Shaping a minibinder against a sigma-70 factor

The target is a Planctomycetota RNA polymerase sigma-70 factor, or a domain of it: MDGDFQVQVQHCAQRLSQSPEAALAELFDLTAERLVRYAMSVTSSQADAEDALQGAFSRIARRPQLLVAAKLPWSYLLRTVRNEALRILQRNSSQKRLQVPASTVQATPEQQLLQQESSESVRRILKSLPSEQSEVVTLKHWEDLTFAEIAEVLGISQNTVASRYRYAIEKLQRALEGLVR

The starting binder has 70 residues: SRRRRSDDDFDDDDISDSDKALFDVLKILLDADNYTKDELIRKLQDLIEKYNDKDMIKYIRILIKVIEQR

Modelled complex:
Amino acid sequence: MDGDFQVQVQHCAQRLSQSPEAALAELFDLTAERLVRYAMSVTSSQADAEDALQGAFSRIARRPQLLVAAKLPWSYLLRTVRNEALRILQRNSSQKRLQVPASTVQATPEQQLLQQESSESVRRILKSLPSEQSEVVTLKHWEDLTFAEIAEVLGISQNTVASRYRYAIEKLQRALEGLVR
Amino acid sequence: SRRRRSDDDFDDDDISDSDKALFDVLKILLDADNYTKDELIRKLQDLIEKYNDKDMIKYIRILIKVIEQR
């Protein structure tokens, strides 16, 4: 339950009216890691996710009153970062200005190493989900949002959130069973 | 009446302990690079104590054995 985190976000946002520069910096420090993690479920690129975070905070700095007035400031931040991530993807995919593939991490000598193999397997299972399903499970299980809050962030109905969640669970359960049997 | 209209209406209250356990296992495994083998096993054993779902407990025990052998 992330009740304390969302209360902290709300307190920082409320201070934007009186101490905008300090409150904005504090808000960035409080939220950046979680916002980048969510943006990764949208972009699949660390660099793009970080750019989305910066763009989101630029937008907030220009109109802090929108965050101050938000009923659910954490959901507002998630939506803002999502919108920036989608803009970056739209620009990048539009003709391959960048032809660059992903990273790749050379597999290591790794005895270390069992644990690395497990992480890789789980990361691959999560990446096998359609991005829409990945967003829902990230928002639900890493950010502890309710389905209503997720619907608000994504701009979709709660029934669609629930449907995406159910399909994601079925795929994840099958994939996990495959790891053992 | 209340929040239920049909079997297709799935909401937060319908998330089972099995589904919660699934994500706790996934979170632990995603961070496995940060744990020693013994720490990883201990975290998985703690999940067995947290949940009563027999199928997930059985799965977690098999996973621990795989990790121990590696």
């Amino acid at each position: 339950m992330d009740g304390d985190f969302q209360v902290q976000v709300q307190h920082c946002a409320q201070r934007l009216s009186q101490s905008p520069e300090a409150a904005l910096a504090e808000l960035f420090d409080l939220t950046a890691e979680r916002l980048v993690r969510y943006a990764m479920s949208v972009t699949s690129s660390q660099a793009d996710a970080e750019d989305a975070l910066q763009g989101a905070f630029s937008r907030i700095a220009r109109r802090p009153q929108l965050l101050v007035a938000a009923k659910l400031p954490w959901s507002y931040l998630l939506r803002t970062v999502r919108n920036e991530a989608l803009r970056i993807l739209q620009r990048n995919s539009s003709q391959k200005r960048l032809q660059v593939p992903a990273s790749t991490v050379q597999a290591t000598p790794e005895q270390q190493l069992l644990q690395q193999e497990s992480s890789e397997s789980v990361r691959r299972i999560l990446k096998s989900l359609p991005s829409e399903q990945s967003e829902v499970v990230t928002l639900k299980h890493w950010e502890d949002l309710t389905f209503a809050e997720i619907a608000e962030v994504l701009g979709i109905s709660q029934n669609t959130v629930a449907s995406r969640y159910r399909y994601a669970i079925e795929k994840l359960q099958r994939a996990l069973e495959g790891l053992v049997r | 009446s209340r929040r239920r209209r049909s079997d297709d209406d799935f909401d937060d209250d319908d998330i089972s302990d099995s589904d919660k356990a699934l994500f706790d296992v996934l979170k632990i495994l995603l961070d496995a690079d940060n744990y020693t083998k013994d720490e990883l096993i201990r975290k998985l054993q703690d999940l067995i104590e947290k949940y009563n779902d027999k199928d997930m407990i059985k799965y977690i025990r098999i996973l621990i054995k795989v990790i121990e052998q590696r």

The site is mostly helical, mixing hydrophobic side chains such as Val122, Trp142, Phe147, Ile169 and Leu176 with polar ones such as Ser119, Arg123 and Lys140. Here, residues numbered above 100 always belong to the target and the rest to the binder. Every structure and binding change is computed by a model, not measured. Each design is built on and compared with the baseline, the best design so far.

Problem: Would a p.Ile15Glu + p.Leu29Ser variant be predicted to lose its grip on the target?

Solution: Yes, its predicted grip loosens greatly. Loop residue Ile15 normally rests against Lys140, Phe147 and Tyr165, and Leu29 in helix 1 against Val122. The variant cannot be placed reliably. Losing hydrophobic packing is a likely cause, though either replacement could be responsible.

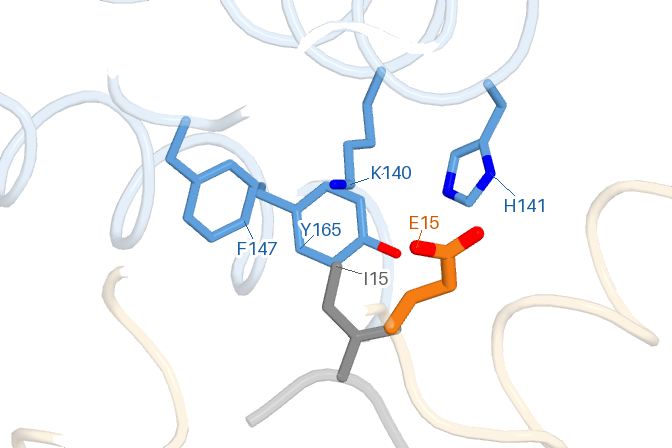
p.Ile15Glu near Lys140, Phe147 and Tyr165, with the old side chain gray, the new one orange and target residues blue. The close-ups each come from a single predicted structure, whose polar contacts are dashed; only those that persist from model to model count as bonds in the text.

Problem: Would p.Phe23Met disrupt modelled binding?

Solution: No, it enhances predicted binding and becomes the baseline. In helix 1, methionine meets the same Val137, His141, Trp142, Ile169 and Leu172 as phenylalanine. Leu22 and Leu26 now reach Leu172, although Asp19 loses its hydrogen bond to Gln173. The flexible side chain may let the helix settle more snugly.

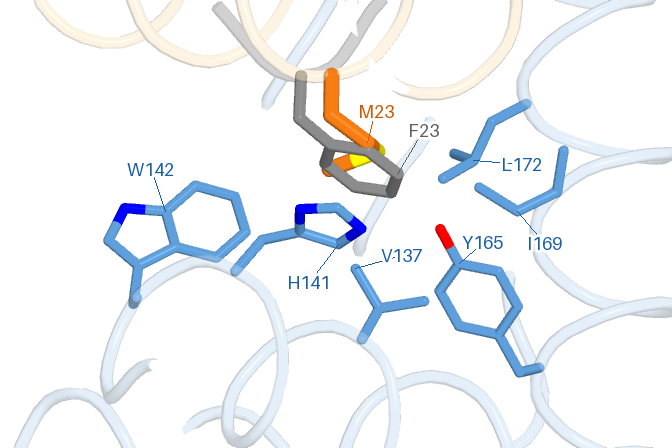
p.Phe23Met among Val137, His141, Trp142, Ile169 and Leu172.

Problem: Does p.Phe10Val make the binder stick better in the model?

Solution: No, predicted binding stays roughly where it was, so Phe10 remains. Its ring lies against Phe147, Ala162, Tyr165 and Arg166, while valine finds no lasting partner. The contacts do not explain why this loop change costs so little.

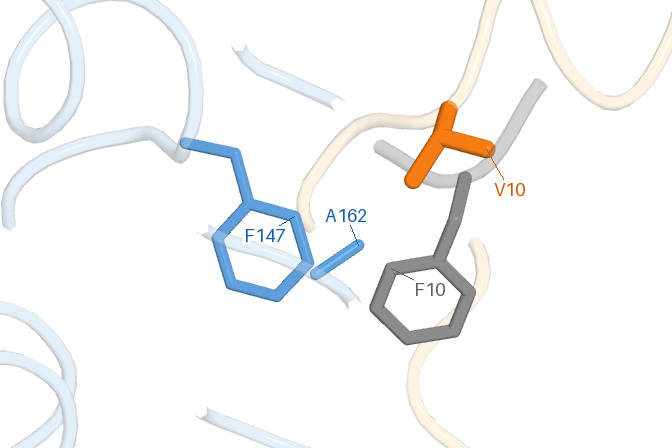
p.Phe10Val near Phe147 and Ala162, with the old binder laid onto the new pose.

Problem: Does p.Lys27Ala + p.Asp33Ser retain less predicted affinity than the baseline?

Solution: Yes, it retains less and is dropped. Both positions are in helix 1. Alanine still touches Trp142 but lacks lysine's hydrogen bond to the His141 backbone. Asp33 hydrogen-bonds to Ser119, whereas Ser33 does so through its backbone. Either polar change could explain the predicted loss.

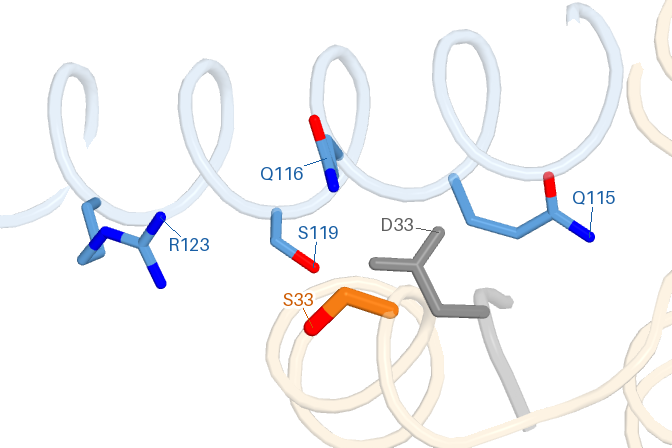
p.Asp33Ser beside Gln116, Ser119 and Arg123.

Problem: How does p.Leu26Gly + p.Leu30Met affect the computed favourability of binding?

Solution: It falls sharply, and the pair is discarded. In helix 1, Leu26 covers Val122 and Leu172, and Leu30 meets Val122, Arg123 and Leu126. The variant has no dependable pose. Glycine removes a side chain and tends to destabilise helices, making it the likelier, though unproven, cause.

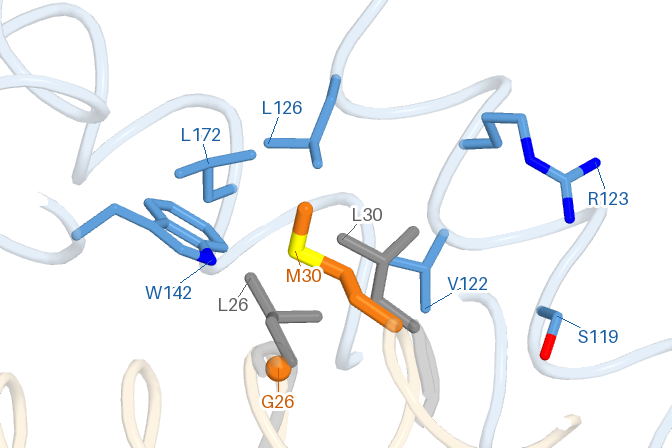
p.Leu26Gly + p.Leu30Met near Val122, Leu126 and Leu172, with the variant laid onto the earlier design's pose.

Problem: Would a p.Leu30Ile variant lose grip in the model?

Solution: No, its predicted grip is about the same, and Leu30 stays. Isoleucine gives up Leu126 but keeps Val122 and Arg123, adding a hydrogen bond from its backbone to the latter. A similar hydrophobic side chain seems sufficient.

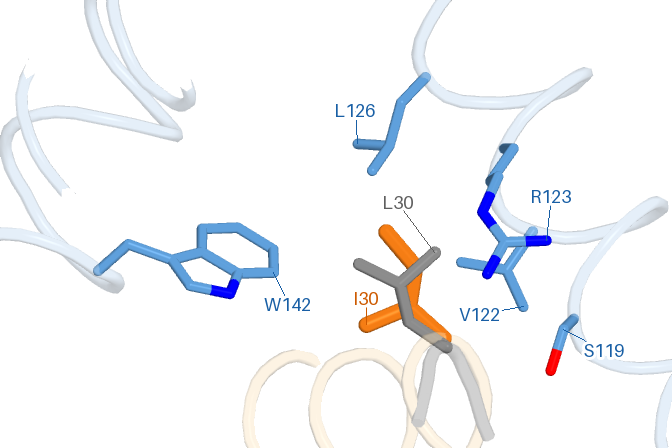
p.Leu30Ile beside Val122, Arg123 and Leu126.

Problem: Would p.Asp33Glu + p.Val66Lys be expected to disrupt binding?

Solution: No, predicted binding improves, and both replacements enter the baseline. Glu33 stays beside Ser119 and adds a salt bridge to Arg123. In helix 3, Val66 has no consistent partner, but the long lysine donates a hydrogen bond to the Leu179 backbone. This design alone cannot divide the credit.

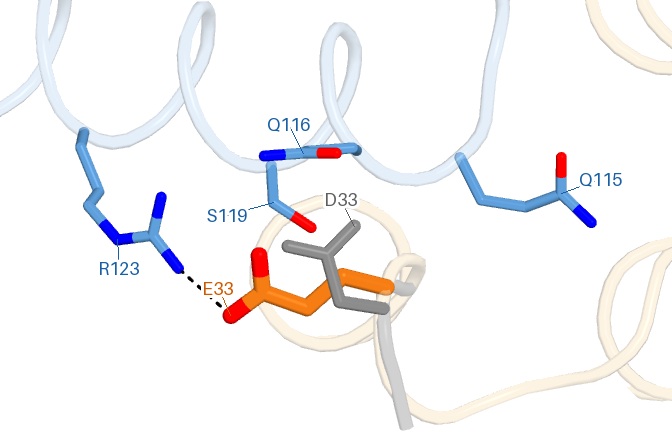
p.Asp33Glu near Ser119 and Arg123.

Problem: Does p.Asp7Ile help the binder stick, according to the model?

Solution: No, predicted binding hardly moves, and Asp7 stays. The aspartate, in the opening loop, has no regular contact, and isoleucine only grazes Arg166. The position is probably too peripheral for hydrophobicity to pay.

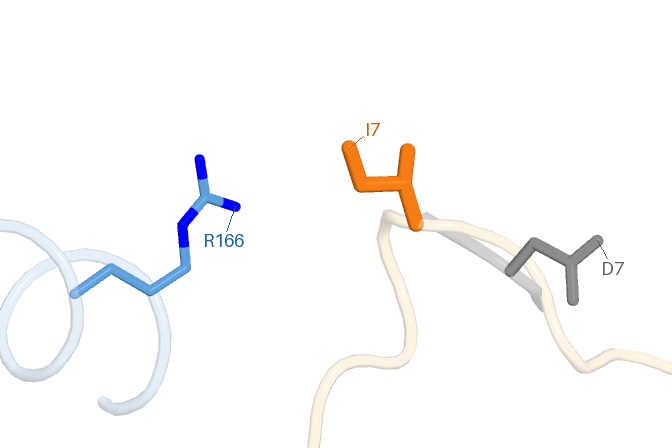
p.Asp7Ile near Arg166.

Problem: Does p.Leu26Phe hold less computed affinity than the baseline?

Solution: No, it holds about the same and is not adopted. The ring keeps leucine's partners, Val122 and Leu172, and extends to Ile125 and Leu176. There appears to be room for bulk here, but no reward for it.

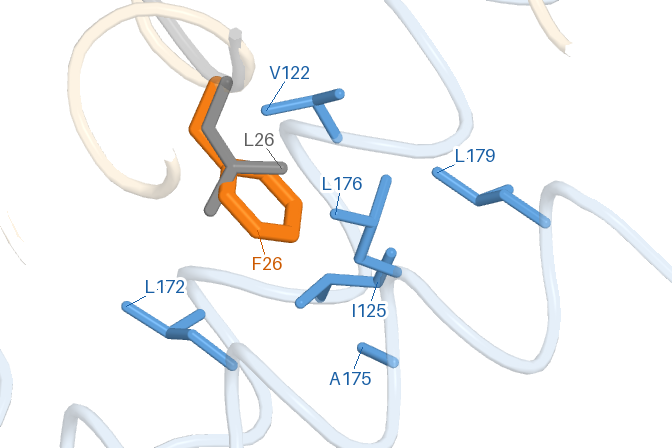
p.Leu26Phe among Val122, Ile125, Leu172 and Leu176.

Problem: What does p.Ile15Val + p.Met56Gly do to the predicted favourability of binding?

Solution: It is essentially unaffected, so the baseline stands. Valine loses Lys140 but keeps Phe147 and Tyr165, perhaps the part of the packing that matters. In helix 3, glycine gives up Met56's contact with Leu176, which Val25 picks up, possibly compensating.

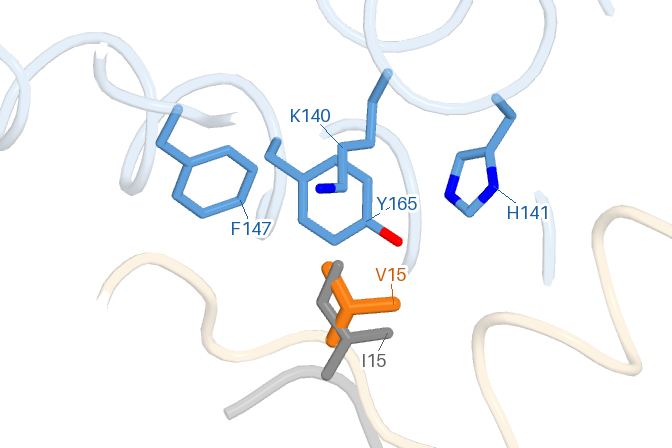
p.Ile15Val beside Lys140, Phe147 and Tyr165.

Problem: Would a p.Lys20Tyr variant have a looser modelled grip?

Solution: No, the modelled grip is much the same, and Lys20 stays. This helix 1 lysine has no settled partner, while tyrosine leans on His141. That contact may be too near the rim to bury much surface.

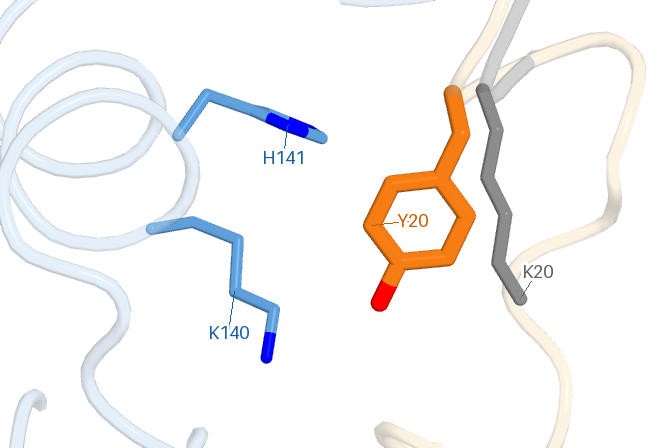
p.Lys20Tyr near Lys140 and His141.

Problem: Would p.Leu26Phe + p.Lys37Gln disrupt predicted binding?

Solution: No, predicted binding looks undisturbed, and neither is kept. Phe26 again adds Ile125 and Leu176. In helix 2, glutamine only brushes Gln115, as lysine does, suggesting that this charge matters little.

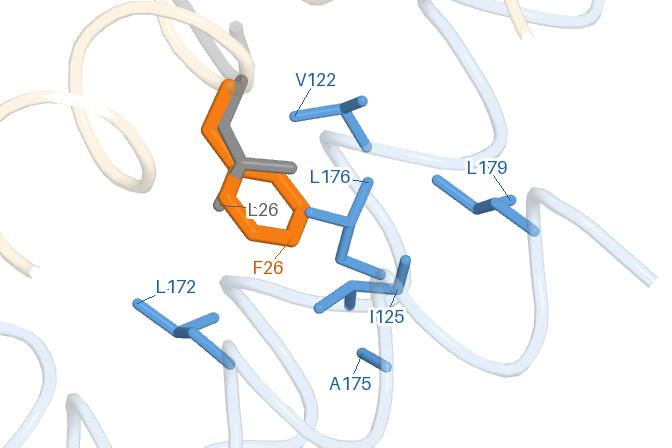
p.Leu26Phe with Val122, Ile125, Leu172 and Leu176.

Problem: Is p.Tyr35Ser + p.Lys37Arg expected to make the binder stick better?

Solution: No, expected binding stays about level, as does the baseline. Loop residue Tyr35 skims Gln115, and serine hydrogen-bonds to it through the binder's backbone, which needs no particular side chain. Arg37 remains as marginal as Lys37.

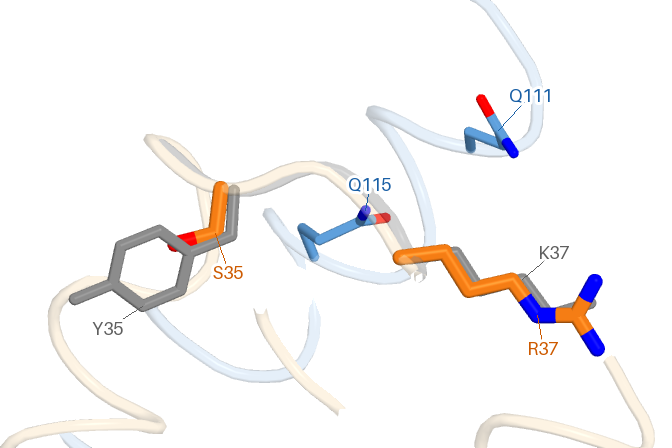
p.Tyr35Ser + p.Lys37Arg near Gln111 and Gln115.

Problem: Does p.Leu22Tyr retain less predicted affinity than the baseline?

Solution: No, it retains about as much, and Leu22 stays. In helix 1, leucine touches Ile169, Leu172, Gln173 and Leu176. Tyrosine leaves Ile169 and Leu172 and hydrogen-bonds to Glu177, which loses its bond to Tyr59. Leu26 also packs more widely, so gains and losses may cancel.

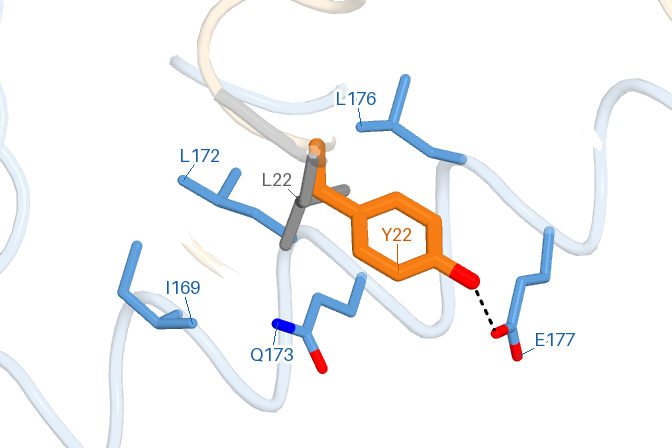
p.Leu22Tyr beside Ile169, Leu172, Gln173, Leu176 and Glu177.

Problem: How is the computed favourability of binding affected by p.Leu22Asp + p.Tyr35Phe?

Solution: It drops steeply, and the pair is left behind. Asp22 hydrogen-bonds to Gln173 and touches Leu176 but loses Ile169 and Leu172, while Tyr59 leaves Glu177. Phe35 bonds to Gln115 through its backbone, like the tolerated serine. Tyr22 loses the same hydrophobic partners harmlessly, so the likelier problem is a small, negative side chain beside Leu176 and Glu177.

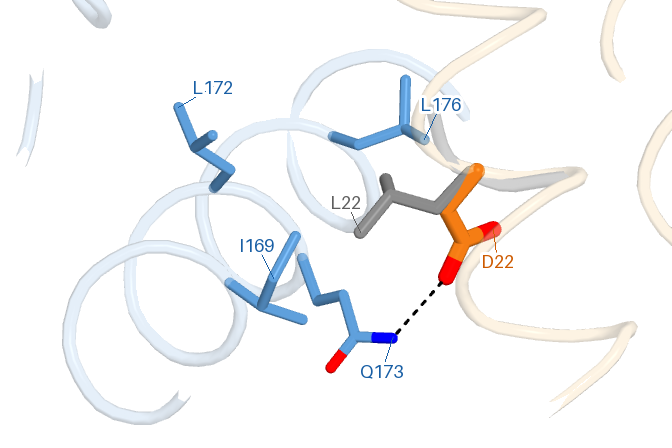
p.Leu22Asp among Ile169, Leu172, Gln173 and Leu176.

Problem: Would a p.Glu33Pro variant be predicted to lose grip?

Solution: No, its predicted grip is roughly unchanged, and Glu33 stays. Proline rests on Gln116 and Ser119. The Arg123 salt bridge disappears, as do hydrogen bonds from the backbone of positions 29, 32 and 33 to Ser119. These bonds seem dispensable, and the end of a helix may tolerate proline better than its middle.

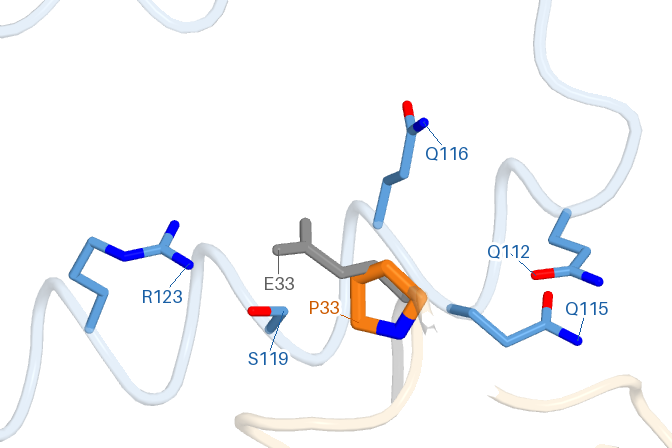
p.Glu33Pro near Gln116, Ser119 and Arg123.

Problem: Would p.Glu33Asp disrupt computed binding?

Solution: No, computed binding looks undisturbed, and the baseline holds. The shorter acid keeps both the Arg123 salt bridge and its backbone's bond to Ser119. Since restoring Asp33 has no clear cost, Lys66 probably supplies the earlier paired gain.

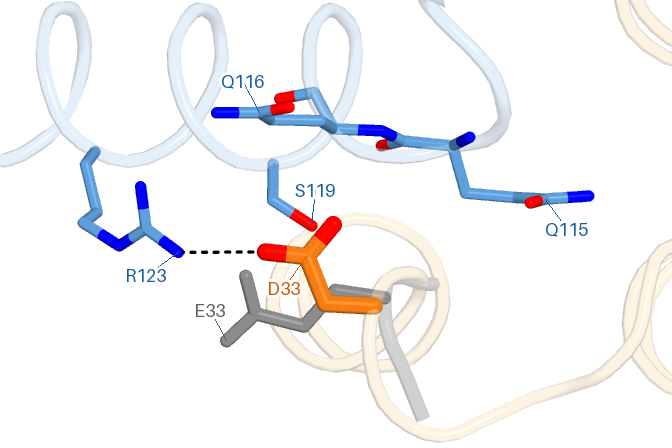
p.Glu33Asp beside Ser119 and Arg123.

The best design overall is p.Phe23Met + p.Asp33Glu + p.Val66Lys, predicted to bind better than the start, with a confidently modelled interface: SRRRRSDDDFDDDDISDSDKALMDVLKILLDAENYTKDELIRKLQDLIEKYNDKDMIKYIRILIKKIEQR

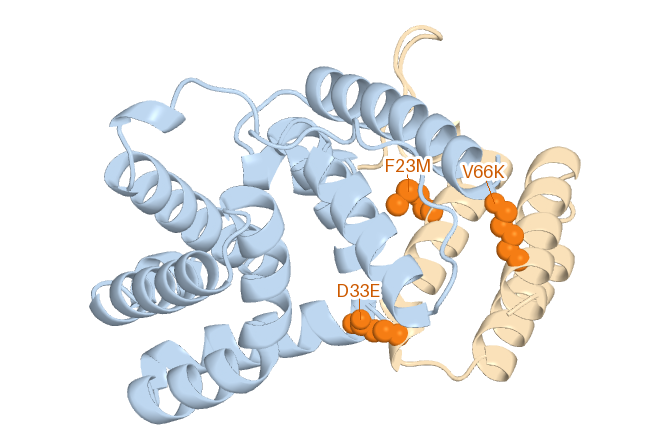
The whole final complex, with the target pale blue, the binder pale orange and side chains that differ from the start as orange spheres.

The predictions favor a hydrophobic face on helix 1, covering the target from Val122 to Leu176. They prefer methionine to phenylalanine at 23, and accept leucine or tyrosine at 22, leucine or phenylalanine at 26, and leucine or isoleucine at 30. Leu29 and an isoleucine or valine at 15 are worth keeping. So are the lysines that reach the target's backbone, Lys27 at His141 and Lys66 at Leu179, though their value is inferred from paired replacements.

Position 33 accepts either acid or proline, and the changes tried at 7, 10, 20, 37 and 56 matter little. What the predictions warn against, always on the evidence of pairs, is shrinking or charging the hydrophobic face, as with Glu15, Asp22, Gly26 or Ser29, and combining Ala27 with Ser33.